# Side-chain changes in a minibinder against peptidase inhibitor family I36

The target is a protein of peptidase inhibitor family I36.

Target sequence: MLRRSVLSAAVLAALSPAPLHAPAVGAPVAPAAPGQVCFWTGAGQHGTGWCYGPPGYRDVPDFLHDNAASFRSDVNRDVYAIDWARGTCYARLIRAYDHSDNWSWGSRIDGVADTDQGCEAG

Starting binder sequence: VNESITPQEMMQKFSELMFNMNLILKSLKEEGKVNYEEIAELLYKKYGELVKEIIEKLKDNPDREKMLIEFLKESTRRIKEFLEVVKEAQ

The two are predicted to dock like this:
Amino acid sequence: MLRRSVLSAAVLAALSPAPLHAPAVGAPVAPAAPGQVCFWTGAGQHGTGWCYGPPGYRDVPDFLHDNAASFRSDVNRDVYAIDWARGTCYARLIRAYDHSDNWSWGSRIDGVADTDQGCEAG
Amino acid sequence: VNESITPQEMMQKFSELMFNMNLILKSLKEEGKVNYEEIAELLYKKYGELVKEIIEKLKDNPDREKMLIEFLKESTRRIKEFLEVVKEAQ
């Protein structure tokens, strides 16, 4: 089966927007896709990766909870890393097109959103 | 038959609810209108709707009781902590 159905990945949004990250999750050192902010368990965009596509709030996958050592943004808007703690949430700004090869805040990450939506600055 | 929901999807939906509740709390704090009972009533209404949806989506899952119990334990823990924050902000 050499011919991929060009529609299969694109139609995974039937009941709600399906995350677009499923086919690319875990690709080591792969550059972030346009329109996404990607996170990795290893420094320098190494290890297991996962990508967030705005809009909205997404929990990170289990392997990234409190365990993102690097990120790279390929979106033209700011997003926020979210930490759920102490009955509230804390938001860390990730500026458009920014990256970090060794991201200390990633030890707190639980989710990603395109707004800070009432979270404390953190 | 509905596609069964996973624990990660259950927590995703719960975290989206709580993200929206934090926005509501921020807005009410800025207006000086934080009222614990009103916020708690809204939260438990929306939470009840979510639990009902989860129960329906788990109905044919052989692990449904365990999955629901674990979801309820974690989600109610987070709700209790959130409501303490609301009380302090009132």
């Amino acid at each position: 089966m050499l011919r991929r159905s060009v529609l299969s990945a694109a139609v995974l949004a039937a009941l709600s927007p399906a995350p677009l990250h499923a086919p690319a999750v875990g690709a080591p050192v792969a550059p972030a896709a346009p329109g996404q902010v990607c996170f990795w368990t290893g420094a320098g965009q190494h290890g297991t990766g996962w990508c967030y596509g705005p809009p909205g709030y997404r929990d990170v996958p289990d392997f990234l909870h409190d365990n993102a050592a690097s990120f790279r943004s390929d979106v033209n808007r700011d997003v926020y890393a979210i930490d759920w703690a102490r009955g509230t949430c804390y938001a860390r700004l990730i500026r458009a097109y920014d990256h970090s090869d060794n991201w200390s805040w990633g030890s707190r990450i639980d989710g990603v959103a395109d707004t800070d939506q009432g979270c404390e600055a953190g | 038959v509905n596609e069964s929901i996973t624990p990660q999807e259950m927590m995703q939906k719960f975290s989206e609810l709580m993200f929206n509740m934090n926005l509501i709390l921020k807005s009410l704090k800025e207006e000086g209108k934080v009222n614990y009972e009103e916020i708690a009533e809204l939260l438990y209404k929306k939470y009840g709707e979510l639990v009902k949806e989860i129960i329906e989506k788990l109905k044919d899952n052989p692990d449904r009781e365990k999955m629901l119990i674990e979801f309820l334990k974690e989600s109610t823990r987070r709700i209790k902590e959130f409501l303490e924050v609301v009380k302090e902000a009132q």

All structures and binding outcomes described here are computed, not measured.

## Helix 3 and the target surface around Trp84

The first step, p.Glu81Tyr, replaces a glutamate in binder helix 3 that only grazes target Arg86 and Gly87. Where this change is made, the binder's predicted affinity slips. The variant cannot be placed reliably on the target, so crowding of this loop by the ring is only a possibility. The starting design remains the parent, the design on which the next change is made.

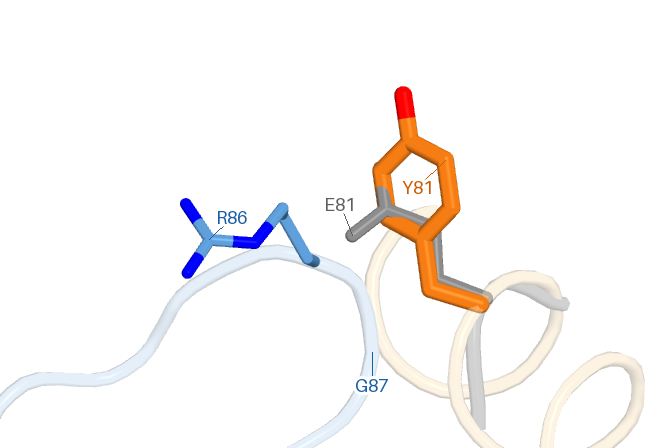
The p.Glu81Tyr variant is laid onto the parent's pose beside target Arg86 and Gly87, with the old side chain gray, the new one orange and target residues blue. Dashes in these pictures mark polar contacts in a single prediction; a bond that most other predictions lack is treated as absent in the text.

The next step, p.Glu81Trp, puts a larger ring at the same lightly engaged position. With this change, the binder may well bind much less avidly, and the parent stands. The pose is again uncertain, but both results suggest that the site tolerates aromatic bulk poorly.

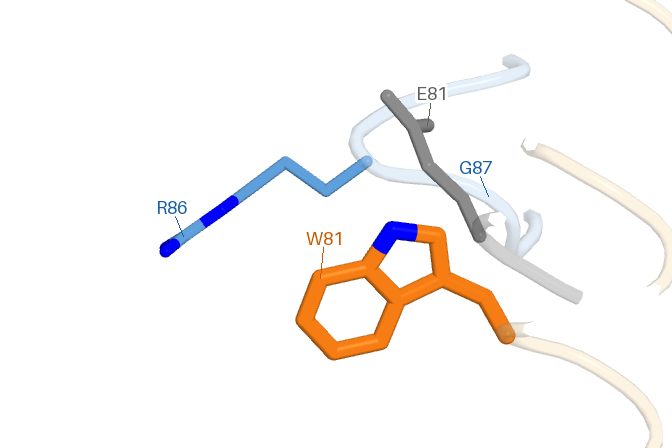
The p.Glu81Trp change is shown with target Arg86 and Gly87.

In helix 1, p.Ser15Asn alters a serine that rests against target Tyr57 and Trp84 and hydrogen-bonds to Asp59. Due to this change, the modelled interaction is reinforced, and the variant becomes the parent. Asparagine keeps those contacts and also packs against Asp59, probably filling the space better while remaining polar.

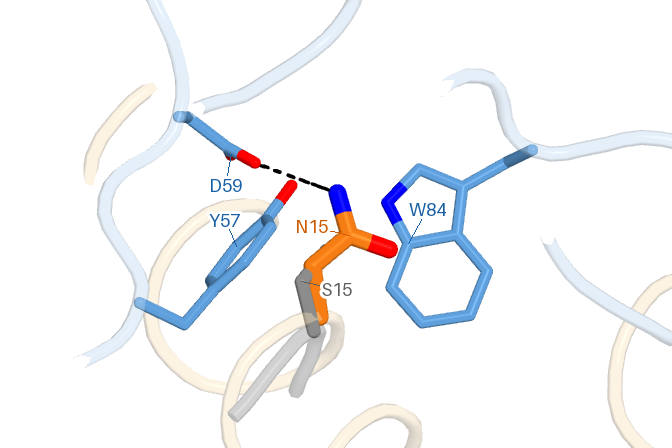
The p.Ser15Asn change is shown with target Tyr57, Asp59 and Trp84.

Back in helix 3, p.Arg78Phe replaces an arginine lying against target Trp84. Where it is made, computed affinity falls, and arginine is retained. Phenylalanine touches target Trp84 and Gly87, and binder Glu81 now meets target Arg86. These added contacts may not make up for losing a flexible cation beside the indole ring.

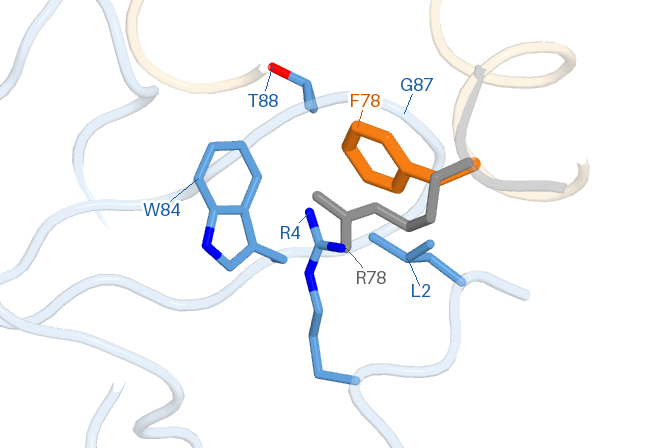
For p.Arg78Phe, the parent is laid onto the new pose near target Leu2, Arg4, Trp84, Gly87 and Thr88.

The change p.Met18Trp enlarges a helix 1 residue that also leans on target Trp84. With it, the binder is expected to bind far less avidly, so methionine stays. No dependable pose emerges; a rigid indole perhaps cannot fit where the pliable methionine does.

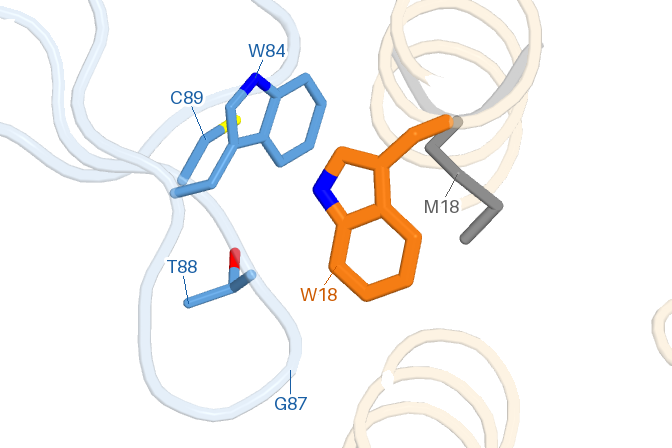
The p.Met18Trp variant is laid onto the parent's pose near target Trp84, Gly87, Thr88 and Cys89.

## Helix 1 between target Gln117 and Asp59

The following step, p.Leu23Ile, reshapes a side chain touching target Gln117 and Gly118. Due to this change, the predicted interaction is greatly reinforced, and Ile23 joins Asn15 in the parent. Isoleucine contacts Gln117 and gains no new partner, so the contacts do not explain the gain. Branching nearer the backbone may suit the shape of this loop.

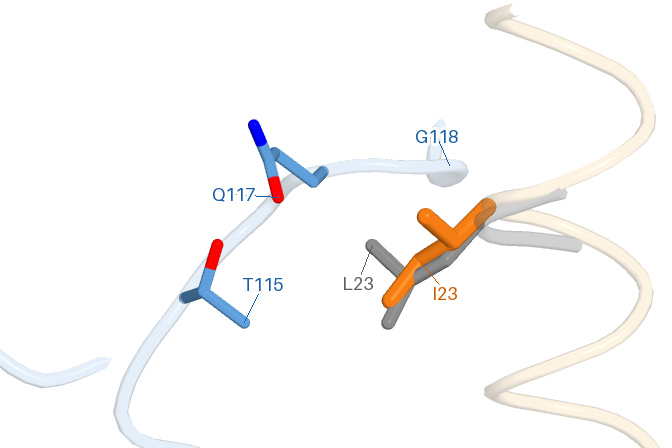
The p.Leu23Ile change is shown with target Thr115, Gln117 and Gly118.

One step combines p.Asn15Ile and p.Glu16Leu. Binder Asn15 sits against target Tyr57, Asp59 and Trp84 and hydrogen-bonds to Asp59, while binder Glu16 only brushes Tyr57. Where both changes are made, predicted affinity drops sharply, and neither is kept. The complex has no trustworthy pose. Losing a polar partner for Asp59 is a plausible cause, but the two effects cannot be separated.

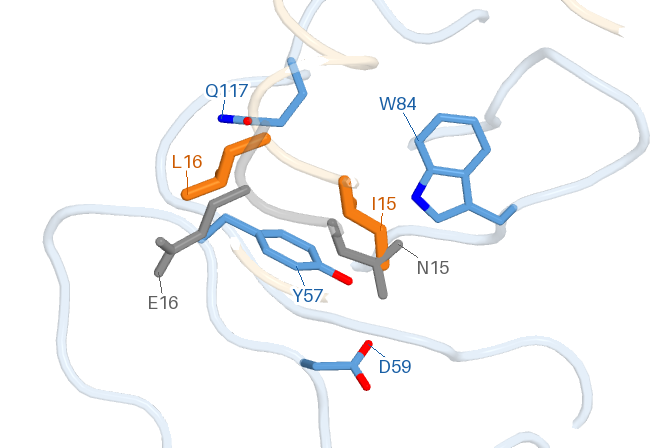
The changes p.Asn15Ile and p.Glu16Leu are shown with target Tyr57, Asp59, Trp84 and Gln117.

Next, p.Ile23Gln puts an amide in place of the isoleucine resting on target Gln117. With it, the binder may well bind far less avidly, and Ile23 stays. Glutamine reaches target Gln117 and Gly118, while binder Lys26 loses its contact with Gly118. Taken with the leucine result, this suggests that both nonpolar character and shape matter here.

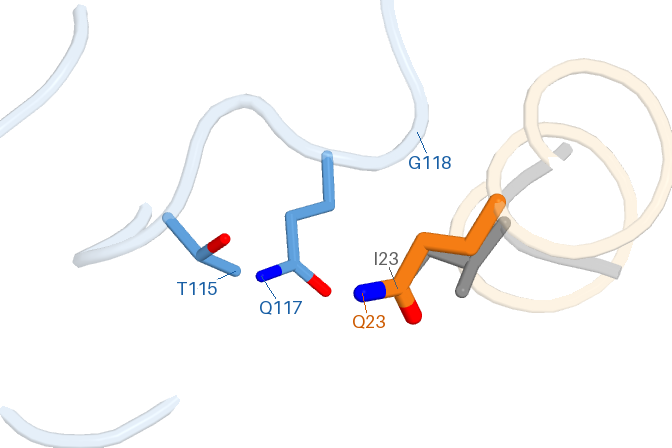
The p.Ile23Gln change is shown with target Thr115, Gln117 and Gly118.

The change p.Gln12Asn shortens a glutamine that hydrogen-bonds to the backbone of target Tyr57 and Asp59 and lies against Arg58 and Asp59. The modelled interaction is essentially undisturbed, and the parent is kept. Asparagine preserves the packing and the bonds to Asp59, including one from its own backbone, but loses the bond to Tyr57. Binder Gln8 also loses its bond to target Asp62, while binder Glu16 settles against Tyr57, perhaps compensating.

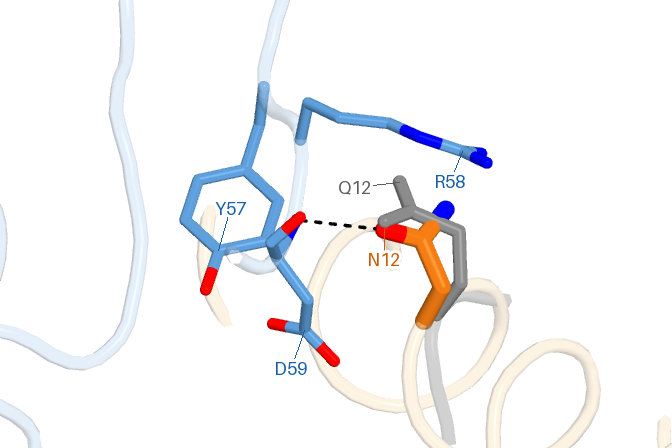
The p.Gln12Asn change is shown with target Tyr57, Arg58 and Asp59.

## Positions outside the contact surface

The paired changes p.Leu25Phe in helix 1 and p.Met67Lys in helix 3 affect residues with no persistent target contact. Where they are made, the binder's predicted affinity climbs, and both enter the parent. Neither new residue engages the target steadily, so any benefit is presumably indirect, perhaps through the binder's own fold. Neither change can be credited alone.

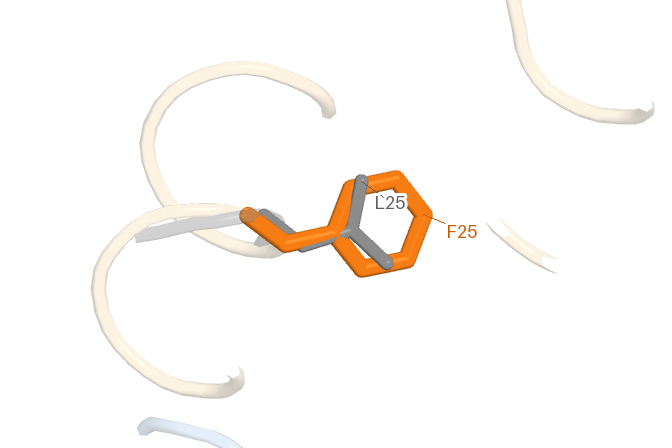
The p.Leu25Phe change is shown, with no target residue near enough to draw.

## The centre of the interface and its margins

Another step joins p.Gln12Ile with p.Phe19Trp. Binder Gln12 bonds to the target backbone at Tyr57 and Asp59, and Phe19 nestles among target Tyr57, Ile82, Trp84, Ala113, Thr115 and Cys119. With both changes, the binder is expected to bind much less avidly, and the parent stands. Ile12 touches Asp59 without hydrogen bonds, and binder Gln8 loses its bond to target Asp62. Trp19 keeps the phenylalanine's partners and adds target Asp116 and Gln117. Lost bonds, an oversized ring or both could be responsible.

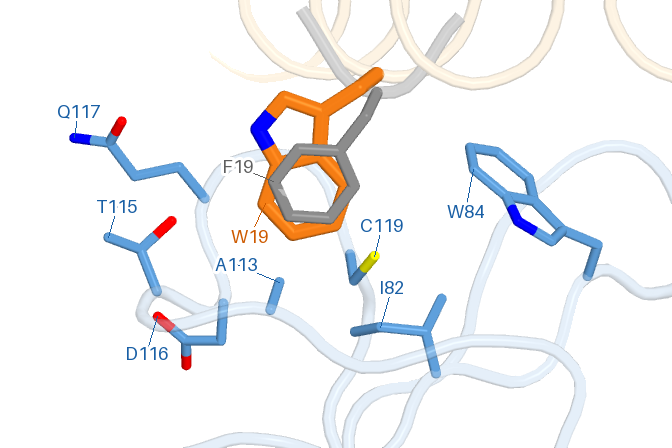
The p.Phe19Trp change is shown with target Ile82, Trp84, Ala113, Thr115, Asp116, Gln117 and Cys119.

One helical turn along, p.Asn22Trp replaces an asparagine that hydrogen-bonds to target Thr88 and touches Cys89 and Gly118. Due to this change, the computed interaction is severely undermined, so Asn22 stays. Tryptophan spreads across target Trp84, Gly87, Thr88, Cys89 and Gly118 but forfeits the hydrogen bond, and Gly87 now meets binder Glu81 instead of Val85. A small polar group appears to serve this loop better than broad coverage.

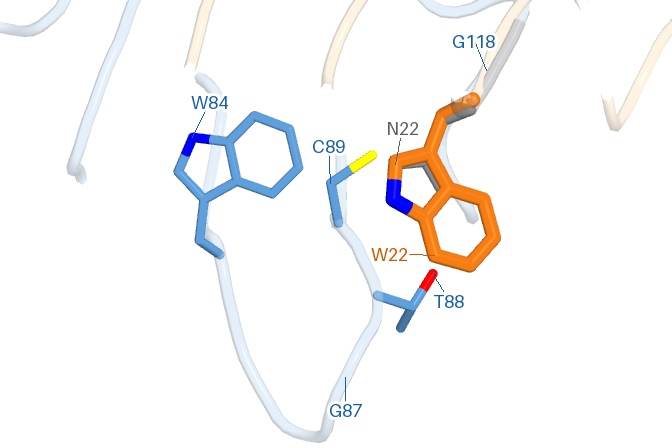
The p.Asn22Trp change is shown with target Trp84, Gly87, Thr88, Cys89 and Gly118.

In helix 3, p.Phe82Tyr adds a hydroxyl to a ring that scarcely reaches target Gly87. Where it is made, predicted affinity is roughly preserved, and the parent is unchanged. Tyrosine remains just as marginal, its hydroxyl apparently finding no target partner.

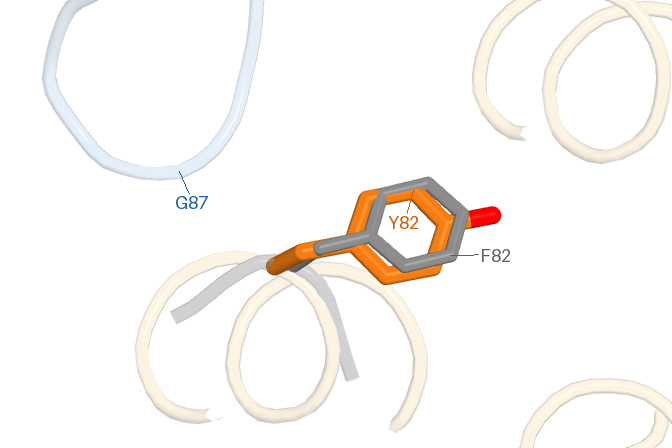
The p.Phe82Tyr change is shown with target Gly87.

Early in helix 1, p.Gln8Tyr replaces the glutamine that hydrogen-bonds to target Asp62. With it, the binder may well bind much as before, and the change is not carried forward. Tyrosine bonds instead to the backbone of target Asp59 and lies against Asp59 and Pro61, seemingly an even exchange.

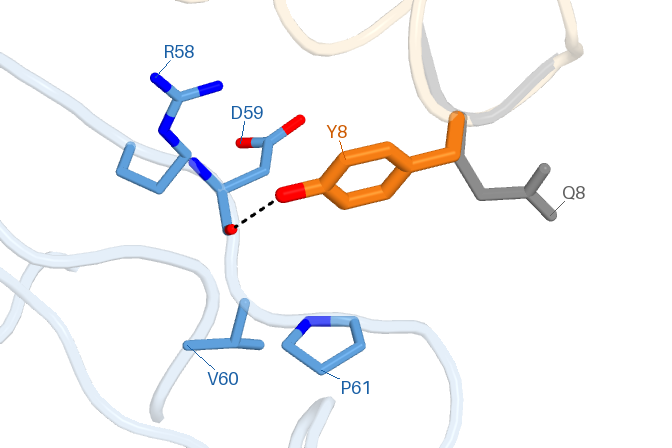
For p.Gln8Tyr, the parent is laid onto the new pose near target Arg58, Asp59, Val60 and Pro61.

Together, p.Phe19Leu and p.Arg78Val shrink the residue seated in the target's largely hydrophobic patch and the one flanking target Trp84. Due to these changes, the predicted interaction is undermined, and both are set aside. Leu19 retains only target Tyr57 and Trp84, Val78 makes no lasting contact, and binder Asn22 loses its bond to target Thr88. The shorter side chains probably leave the surface underfilled, although their separate shares are unknown.

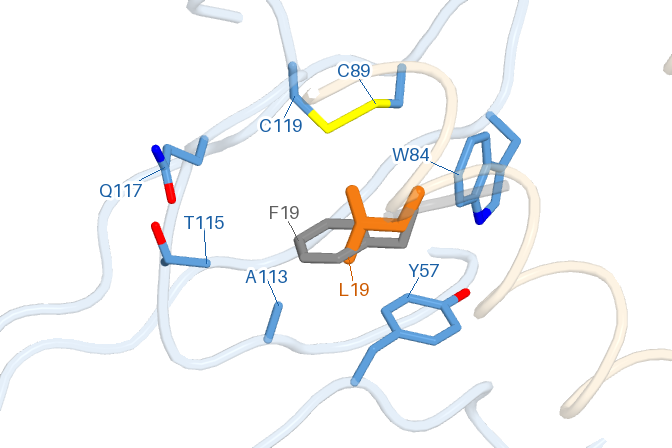
The p.Phe19Leu change is shown with target Tyr57, Trp84, Cys89, Ala113, Thr115, Gln117 and Cys119.

The change p.Glu81Ala trims the glutamate that skims target Arg86 and Gly87. Where it is made, computed affinity holds about level, and the parent stays. Alanine keeps only a faint contact with Gly87. The charge thus seems dispensable, which points to bulk as the difficulty with tyrosine and tryptophan.

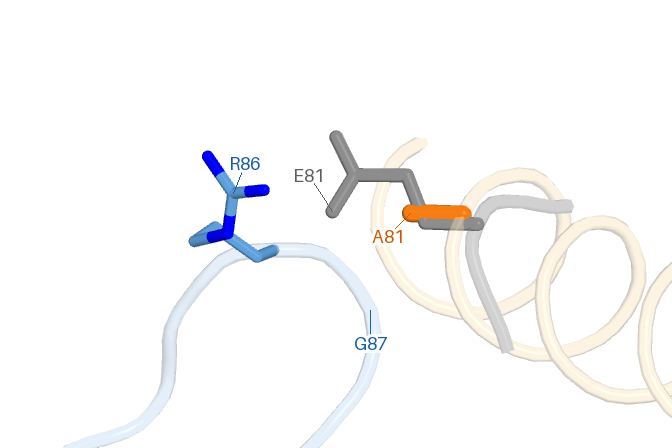
The p.Glu81Ala change is shown with target Arg86 and Gly87.

## The interface as a whole

The best design carries p.Ser15Asn, p.Leu23Ile, p.Leu25Phe and p.Met67Lys. It is predicted to bind far better than the starting binder, and its interface is modelled with confidence.

Final binder sequence: VNESITPQEMMQKFNELMFNMNIIFKSLKEEGKVNYEEIAELLYKKYGELVKEIIEKLKDNPDREKKLIEFLKESTRRIKEFLEVVKEAQ

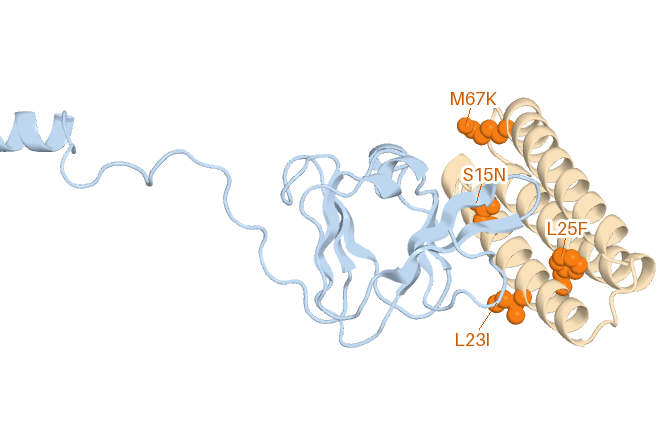
The final complex is shown with the target pale blue, the binder pale orange and the side chains that differ from the start as orange spheres.

The predictions favor an interface carried by binder helix 1. At its centre, Phe19 fills the patch around target Tyr57, Ile82 and Trp84, with the flexible Met18 alongside and the branched, nonpolar Ile23 against target Gln117 and Gly118. Amides supply hydrogen bonds: glutamine or asparagine at binder position 12 to the target backbone, Asn15 to target Asp59, and Asn22 to target Thr88. In the final model, binder Glu16 and Lys26 also form salt bridges with target Arg58 and Glu120, respectively, though neither is tested alone. Helix 3 lends support through Arg78 on target Trp84 and Val85 on target Gly87, and the binder's Phe25 and Lys67 are favored as a pair.

The binder's margins allow some latitude, accepting Tyr8, Ala81 or Tyr82. The predictions disfavor tryptophan at positions 18 and 22, phenylalanine at 78, large aromatics at 81 and glutamine at 23. On the less direct evidence of paired changes, they also disfavor resizing Phe19 or making positions 12, 15 and 16 nonpolar. Against this target, a side chain's shape and polarity appear to count for more than how much surface it touches.